The binder covers a patch of the DNA translocase FtsK from Sphingomonadaceae, possibly represented here by a single domain. The patch is a glutamate-bearing helix, the loop leading into it, part of another helix and a loop near the chain's end. Every structure and binding outcome here is computed rather than measured.

Target: MSEKGTHCCSWSAEEEWLALKSIAKRLLKNAVSEKKAWKRKVESLKTILSLCDKMASADGTDAPEKIDGALYEQAFELVCAHQNASIAWLHRRLRVSYRTATQLIEELEKHNVVGPPNHVGFRDVLRDPLGRRI

Starting antibody Fv: VH: EVQLVESGGGLVQPGRSLTLSCGASGFLFRMYPMHWVRQAPGKGLEWVSGIDGDGSKTGYADSVKGRFIISRDNAKNSLYLHMRSLTAEDTALYYCAKESLYNPGGGRVLYYWGQGTLVTVSS VL: QSVLTQPPSVSAAPGQKVAISCSGSTSNIGKNGVSWYQQFPGTAPKLLLYDNDNRPSGIPDRFSGSKSGTSATLGITGLQTGDEAVYFCSTGEGSSLQVLFGGGTKLTVL

A model of the two together, with the target as the first chain:
Amino acid sequence: MSEKGTHCCSWSAEEEWLALKSIAKRLLKNAVSEKKAWKRKVESLKTILSLCDKMASADGTDAPEKIDGALYEQAFELVCAHQNASIAWLHRRLRVSYRTATQLIEELEKHNVVGPPNHVGFRDVLRDPLGRRI
Amino acid sequence: EVQLVESGGGLVQPGRSLTLSCGASGFLFRMYPMHWVRQAPGKGLEWVSGIDGDGSKTGYADSVKGRFIISRDNAKNSLYLHMRSLTAEDTALYYCAKESLYNPGGGRVLYYWGQGTLVTVSS
Amino acid sequence: QSVLTQPPSVSAAPGQKVAISCSGSTSNIGKNGVSWYQQFPGTAPKLLLYDNDNRPSGIPDRFSGSKSGTSATLGITGLQTGDEAVYFCSTGEGSSLQVLFGGGTKLTVL
């Protein structure tokens, strides 16, 4: 549409240059999206493997980890910025135990940053990417 | 790494104005309430003013109401304190402080502090 | 004339323990968690405890806290000479943006 790209050239083929620019921008956006999709797929598979390890451990260690306020804030920022309330994702992103990530997500729920889990375990993020109430 | 850097302090005459700045980095500034806390030489801590993340709510100590204005520029990650009608009682080291979002007991938790900027009000 | 009342000073020998009190009211300590700040000469305050008894990462467990009614207490065991500092209690007033501080307690380790 109205892309205010002013050409320094005054030839009649100006529409052809704008069309080429538009095509290049679209191709770049597609490539970036595909790269992001592959990164997400890899992260999901790593998360599944970590979950399998956790379930195999059967909660052998029972001492609950203390919620660190700085860690809570990192979780808050990540969940909002990425719009992702997955415990498995958060545990990997913060490099904490799955139990700690569970505690963080539950604490975020207490503060209405994320919703309760639905019937398949997914949670809504109740803040926008900048942390504002929706 | 969270950093808070205050600036703008100095020597001013009574009745004059001064604006303090606090540059923030290492966190999503817009998400956090911010505060100014001052400490007169040899004295305790005194809360001066606070502002919420989007700037829609502000608060002031009675000693500064009507004279001081807190503001923030979230695009520049900056907190400000505009001080007017300064008196000798305003002489203090002024700290910028970041409130924690993790406050399960409902208190205001000032988790990170700058090193302060000195304001001296003297004839 | 701070809203939160602390003793001006306390002292004890190395290895001993002390308690620093903080007295407030129903509208502040009665409704809100209490934070404690440690301040060494020439430095900014540092968060020591929040929500009565929670320690930030890096704070040793010989620092502890409690709240009962409208009063709070900072406990320090195994005193070290490096604990000599001023300790401030702090809390909110109702649901406002206001932050209240006690007058500070100077701890001397003799």

Numbering runs sequentially along each chain. Each candidate is compared with the parent, the best design so far.

What happens with heavy-chain arginine 30 to glycine, heavy-chain tyrosine 102 to phenylalanine and light-chain asparagine 54 to lysine? Arg30 rests on target Leu130, and Asn54 grazes target Lys66. Tyr102 lies against target Ile67, Gly69 and Tyr72 and hydrogen-bonds to target Glu107.

Result: The candidate is expected to be a weaker binder, with no reliable pose. Losing the tyrosine hydroxyl is one possible cause.

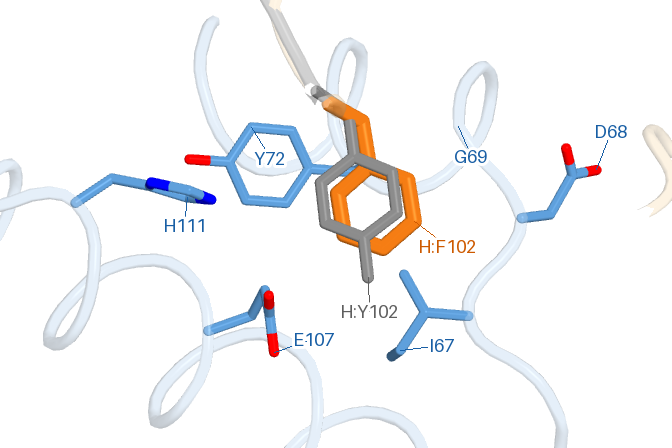
Heavy-chain tyrosine 102 to phenylalanine, overlaid on the parent's pose near target Tyr72 and Glu107, with the old side chain gray, the new orange and target residues blue. Throughout, dashed lines are the polar contacts of just the one model drawn; the text follows the consensus of the predictions, so the two can differ.

How about heavy-chain proline 104 to glycine, heavy-chain tyrosine 111 to phenylalanine and light-chain tyrosine 50 to phenylalanine? Pro104 brushes target Glu107, while Tyr111 hydrogen-bonds to target Asp68 and Tyr50 to the backbone of target Ile67 and Gly69.

Result: A weaker binder is expected, and its placement is uncertain. Two hydroxyls disappear, and glycine may loosen the loop.

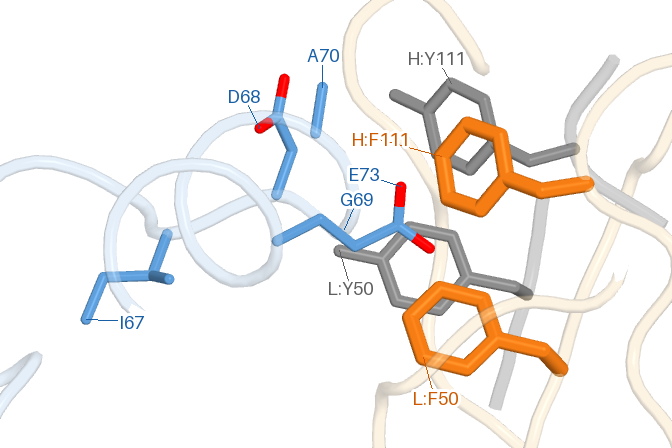
Heavy-chain tyrosine 111 and light-chain tyrosine 50, each to phenylalanine, near target Ile67, Asp68 and Gly69.

What follows from heavy-chain tyrosine 102 to arginine and tyrosine 112 to glutamate? Tyr102 bonds to target Glu107, and Tyr112 just reaches target Ala70.

Result: This too is expected to be a weaker binder, without a dependable pose. Arginine may fit the tyrosine's site poorly, or glutamate may be repelled by the acidic surface.

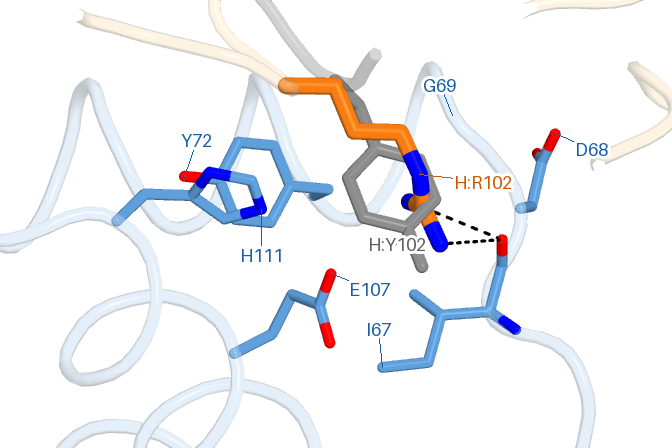
Heavy-chain tyrosine 102 to arginine, near target Ile67, Tyr72 and Glu107.

What of heavy-chain leucine 28 to lysine and light-chain serine 57 to methionine? Leu28 touches target Glu77 and makes a backbone hydrogen bond with it; Ser57 skims target Asp68.

Result: The prediction is a weaker binder, although lysine could complement glutamate. No trustworthy pose emerges to explain why.

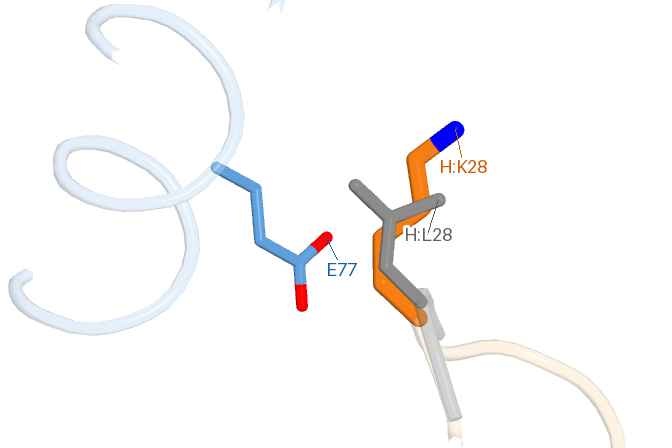
Heavy-chain leucine 28 to lysine, beside target Glu77.

Now, what about heavy-chain leucine 28 to phenylalanine, tyrosine 32 to alanine and serine 100 to aspartate? Leu28 and Tyr32 bond to target Glu77, and Ser100 to target Glu73.

Result: Expect a weaker binder, again with no clear pose. Alanine removes a hydrogen-bond donor and aspartate brings negative charge toward Glu73; either could hurt.

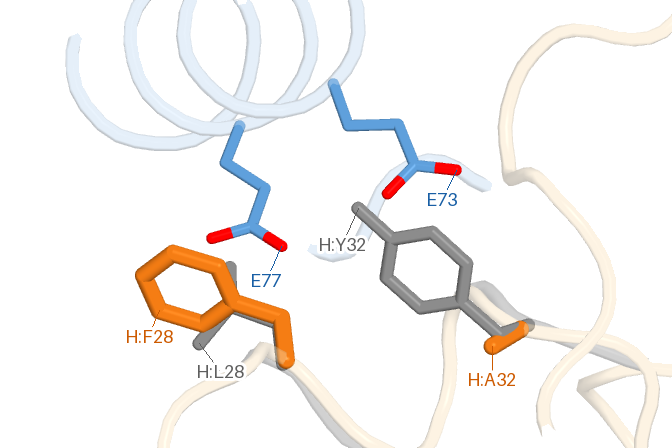
Heavy-chain leucine 28 to phenylalanine and tyrosine 32 to alanine, overlaid on the parent's pose beside target Glu73 and Glu77.

How do heavy-chain leucine 101 to isoleucine, heavy-chain tyrosine 111 to arginine and light-chain tyrosine 50 to phenylalanine fare? Leu101 touches target Phe76 and bonds through its backbone to target Glu73. Both tyrosines bond to the target loop around Asp68.

Result: This candidate is expected to be a stronger binder and becomes the parent. Ile101 keeps its contacts and also leans on Glu73, Arg111 forms a salt bridge with Glu73, and Phe50 only grazes target Gly69. The new charge pairing plausibly outweighs the lost hydrogen bonds, though no edit is isolated.

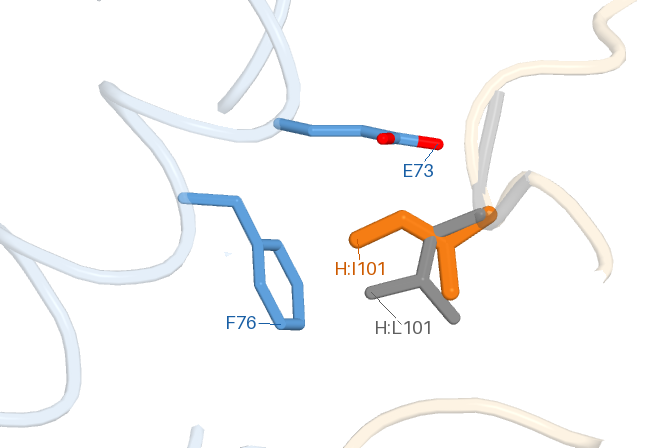
Heavy-chain leucine 101 to isoleucine, beside target Glu73 and Phe76.

What comes of heavy-chain leucine 28 to serine and light-chain aspartate 53 to asparagine? Leu28 sits against target Glu77, and Asp53 brushes target Lys66.

Result: An equally strong binder is expected, roughly, so the parent stays. Ser28 adds a hydrogen bond to Glu77, but exposed bonds compete with water and may earn little.

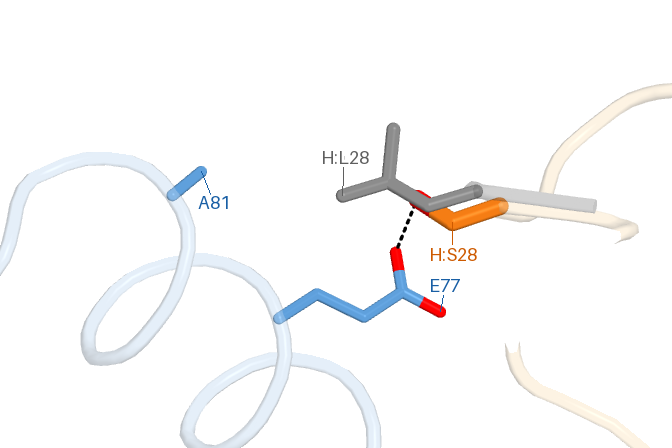
Heavy-chain leucine 28 to serine, near target Glu77 and Ala81.

What about heavy-chain arginine 111 to histidine and light-chain aspartate 53 to glutamate? Arg111 pairs with target Glu73, while Asp53 lightly meets target Lys66.

Result: The pair yields what is expected to be a weaker binder. The pose shifts, Glu53 finds no lasting contact, and heavy-chain His111 merely skims target Ala70. Shorter and mostly neutral, histidine probably cannot replace the salt bridge.

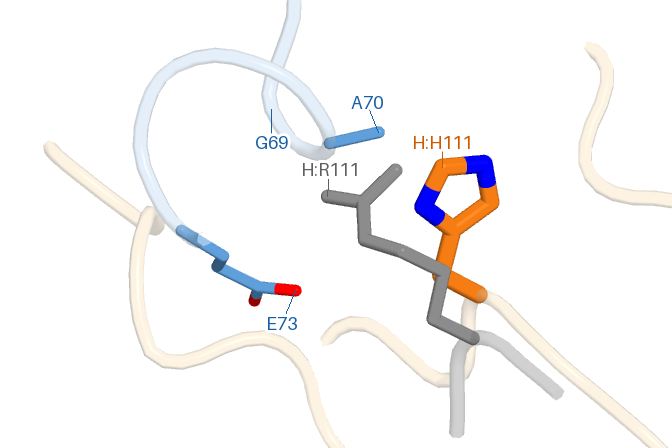
Heavy-chain arginine 111 to histidine, near target Gly69, Ala70 and Glu73.

And heavy-chain tyrosine 112 to arginine with light-chain aspartate 53 to asparagine? The old residues only graze target Ala70 and Lys66, respectively.

Result: Predicted binding is about unchanged, and the parent stays. Neither new residue holds a contact, suggesting that added positive charge needs a partner within reach.

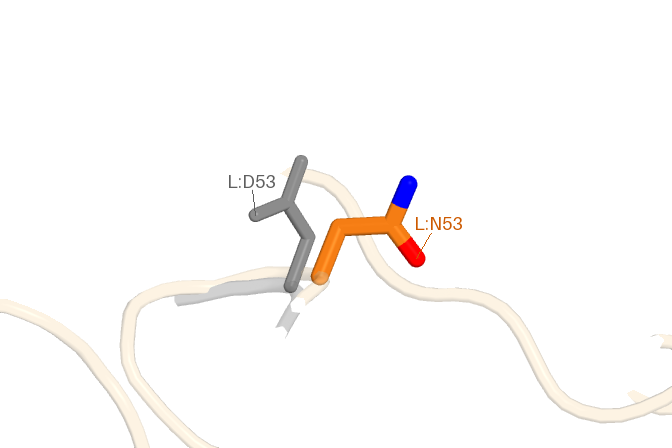
Light-chain aspartate 53 to asparagine, with no target residue close enough to draw.

What do heavy-chain asparagine 103 to proline and light-chain asparagine 54 to glycine do? Asn103 has no persistent target contact, and Asn54 brushes target Lys66 and Ile67.

Result: A stronger binder is expected, and both edits carry forward. Pro103 stays off the target and Gly54 grazes Lys66, but heavy-chain Pro104 now rests on target His111. The edited residues' contacts explain little; proline may stiffen its loop in a useful shape.

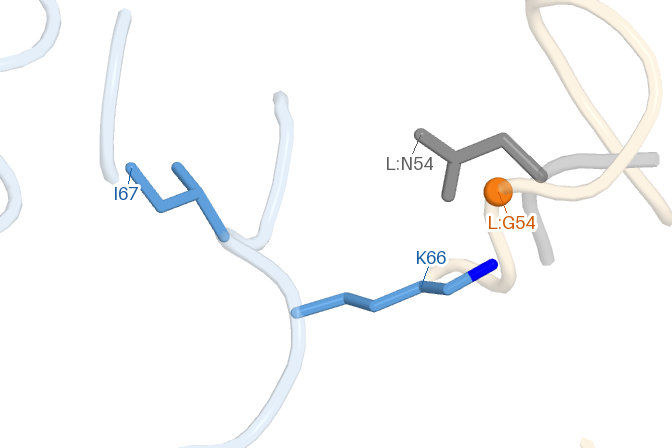
Light-chain asparagine 54 to glycine, near target Lys66 and Ile67.

How does heavy-chain leucine 28 to serine fare alongside heavy-chain arginine 30 to isoleucine? Leu28 contacts target Glu77; Arg30 lies on target Leu130, close to the like charge of target Arg132.

Result: The new parent is this candidate, expected to be a stronger binder. Ser28 adds its bond to Glu77, and Ile30 keeps the Leu130 contact without the repulsion. Serine brought no evident gain earlier, which points toward isoleucine without proving it.

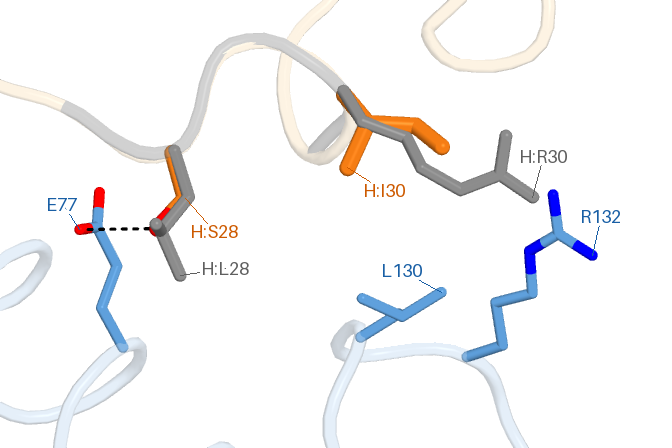
Heavy-chain leucine 28 to serine and arginine 30 to isoleucine, near target Glu77, Leu130 and Arg132.

What happens with heavy-chain tyrosine 102 to leucine and light-chain aspartate 53 to glutamate? Tyr102 now touches target His111 as well as its earlier partners, and Asp53 forms a salt bridge with target Lys66, near target Glu65.

Result: A far weaker binder is expected, with no credible pose. Like phenylalanine and arginine, leucine lacks the combination of ring and hydroxyl that this site seems to favor, though none is tested alone.

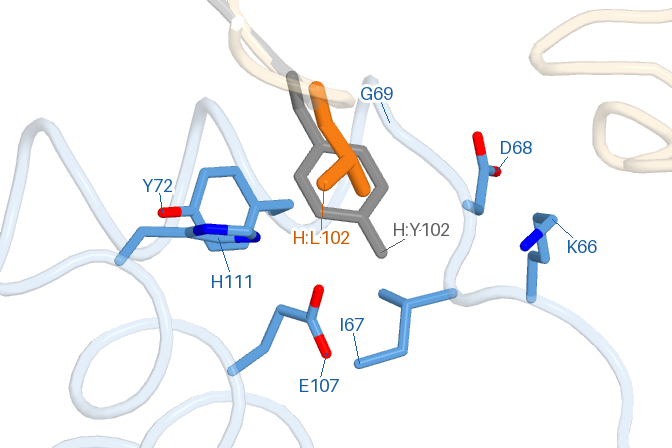
Heavy-chain tyrosine 102 to leucine, near target Tyr72, Glu107 and His111.

What of heavy-chain arginine 111 to histidine with light-chain arginine 55 to tyrosine? Arg111 bridges to target Glu73, and Arg55 just reaches target Glu65.

Result: This one is expected to be a weaker binder. In a shifted pose, Tyr55 meets target Gly69 and light-chain Ser57 bonds to target Asp68. Those gains apparently cannot repay two lost salt bridges: Arg111's, and that of light-chain Asp51 with target Lys66.

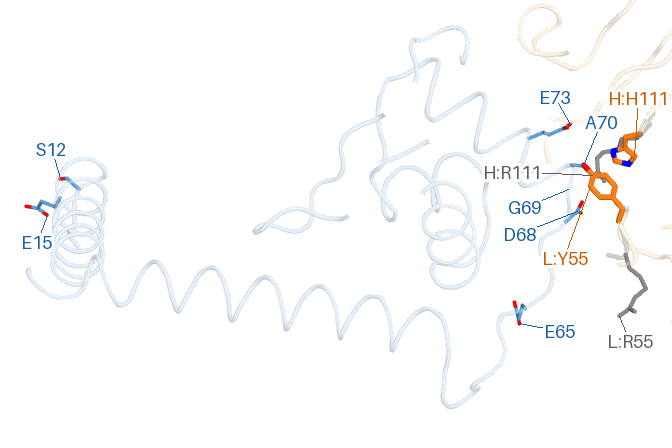
Light-chain arginine 55 to tyrosine and heavy-chain arginine 111 to histidine, near target Glu65, Gly69 and Glu73.

How about heavy-chain methionine 31 to alanine, tyrosine 32 to lysine and arginine 111 to leucine? Met31 covers target Phe76, Glu77 and Leu130, Tyr32 bonds to Glu77, and Arg111 pairs with target Glu73.

Result: The expectation is a far weaker binder. Lys32 gains a salt bridge with Glu77, but Ala31 only brushes Leu130 and Leu111 only meets target Ala70. The pose moves, and heavy-chain Ser28 and Ser100 each lose a hydrogen bond. One new charge pair seems too little compensation.

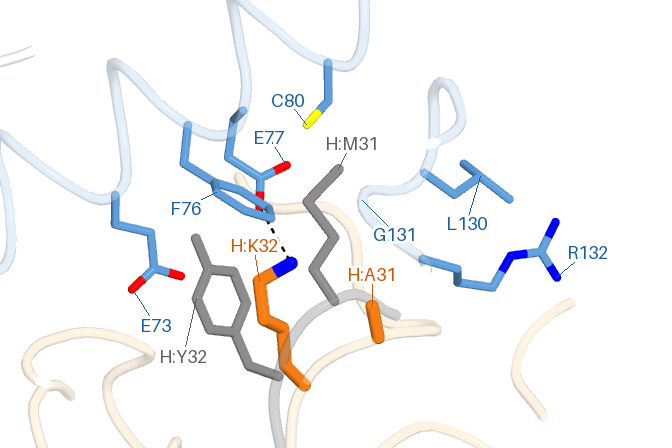
Heavy-chain methionine 31 to alanine and tyrosine 32 to lysine, near target Phe76, Glu77 and Leu130.

What follows from heavy-chain proline 104 to isoleucine and light-chain phenylalanine 50 to alanine? Pro104 rests on target His111, and Phe50 on target Lys66.

Result: Here a far weaker binder is expected. Ile104 still touches His111, but the pose shifts, Ala50 loses contact, and light-chain Asp51 no longer nestles against Lys66. Lost aromatic bulk or loop rigidity could be responsible.

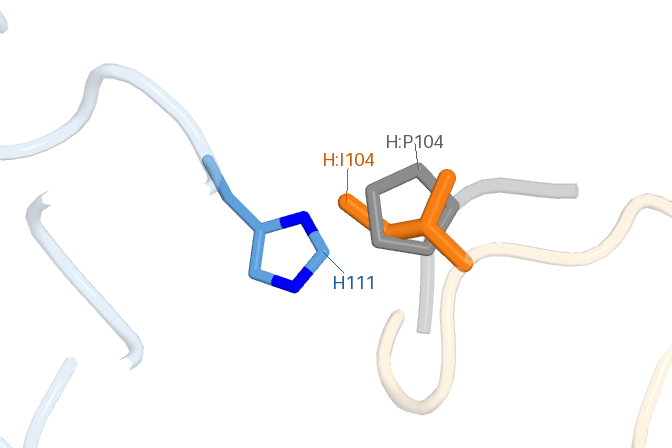
Heavy-chain proline 104 to isoleucine, beside target His111.

The best design overall carries heavy-chain Ser28, Ile30, Ile101, Pro103 and Arg111, with light-chain Phe50 and Gly54. It is expected to be a far stronger binder than the start, and its modelled interface is moderately confident.

Final design: VH: EVQLVESGGGLVQPGRSLTLSCGASGFSFIMYPMHWVRQAPGKGLEWVSGIDGDGSKTGYADSVKGRFIISRDNAKNSLYLHMRSLTAEDTALYYCAKESIYPPGGGRVLRYWGQGTLVTVSS VL: QSVLTQPPSVSAAPGQKVAISCSGSTSNIGKNGVSWYQQFPGTAPKLLLFDNDGRPSGIPDRFSGSKSGTSATLGITGLQTGDEAVYFCSTGEGSSLQVLFGGGTKLTVL

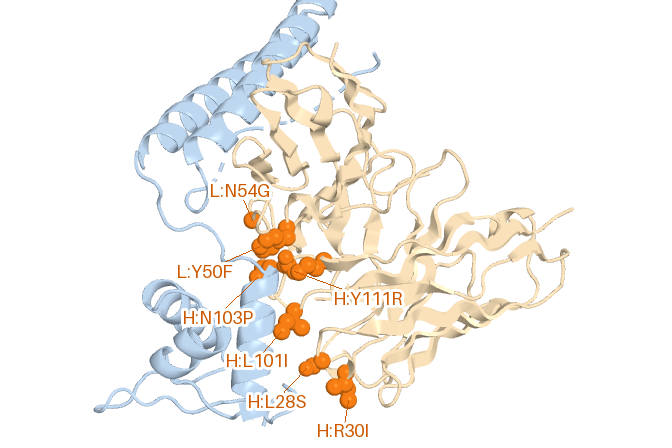
The final complex, with the target pale blue, the binder pale orange and side chains that differ from the start as orange spheres.

So what does this target want? The predictions favor positive charges and hydrogen-bond donors aimed at its glutamates: heavy-chain Lys98, Arg111 and Ser100 at target Glu73, heavy-chain Tyr32 and Ser28 at target Glu77, and heavy-chain Tyr102 at target Glu107. They favor nonpolar side chains at heavy-chain 30, 31 and 101, over target Leu130 and Phe76, and prolines at heavy-chain 103 and 104. Target Lys66 suits an aromatic ring at light-chain 50 and aspartates at light-chain 51 and 53.

With the caution that edits always come in groups, the predictions argue against replacing heavy-chain Tyr102 or Arg111, trimming heavy-chain Met31 or light-chain Phe50 to alanine, and placing like charges near target Glu73 or Arg132.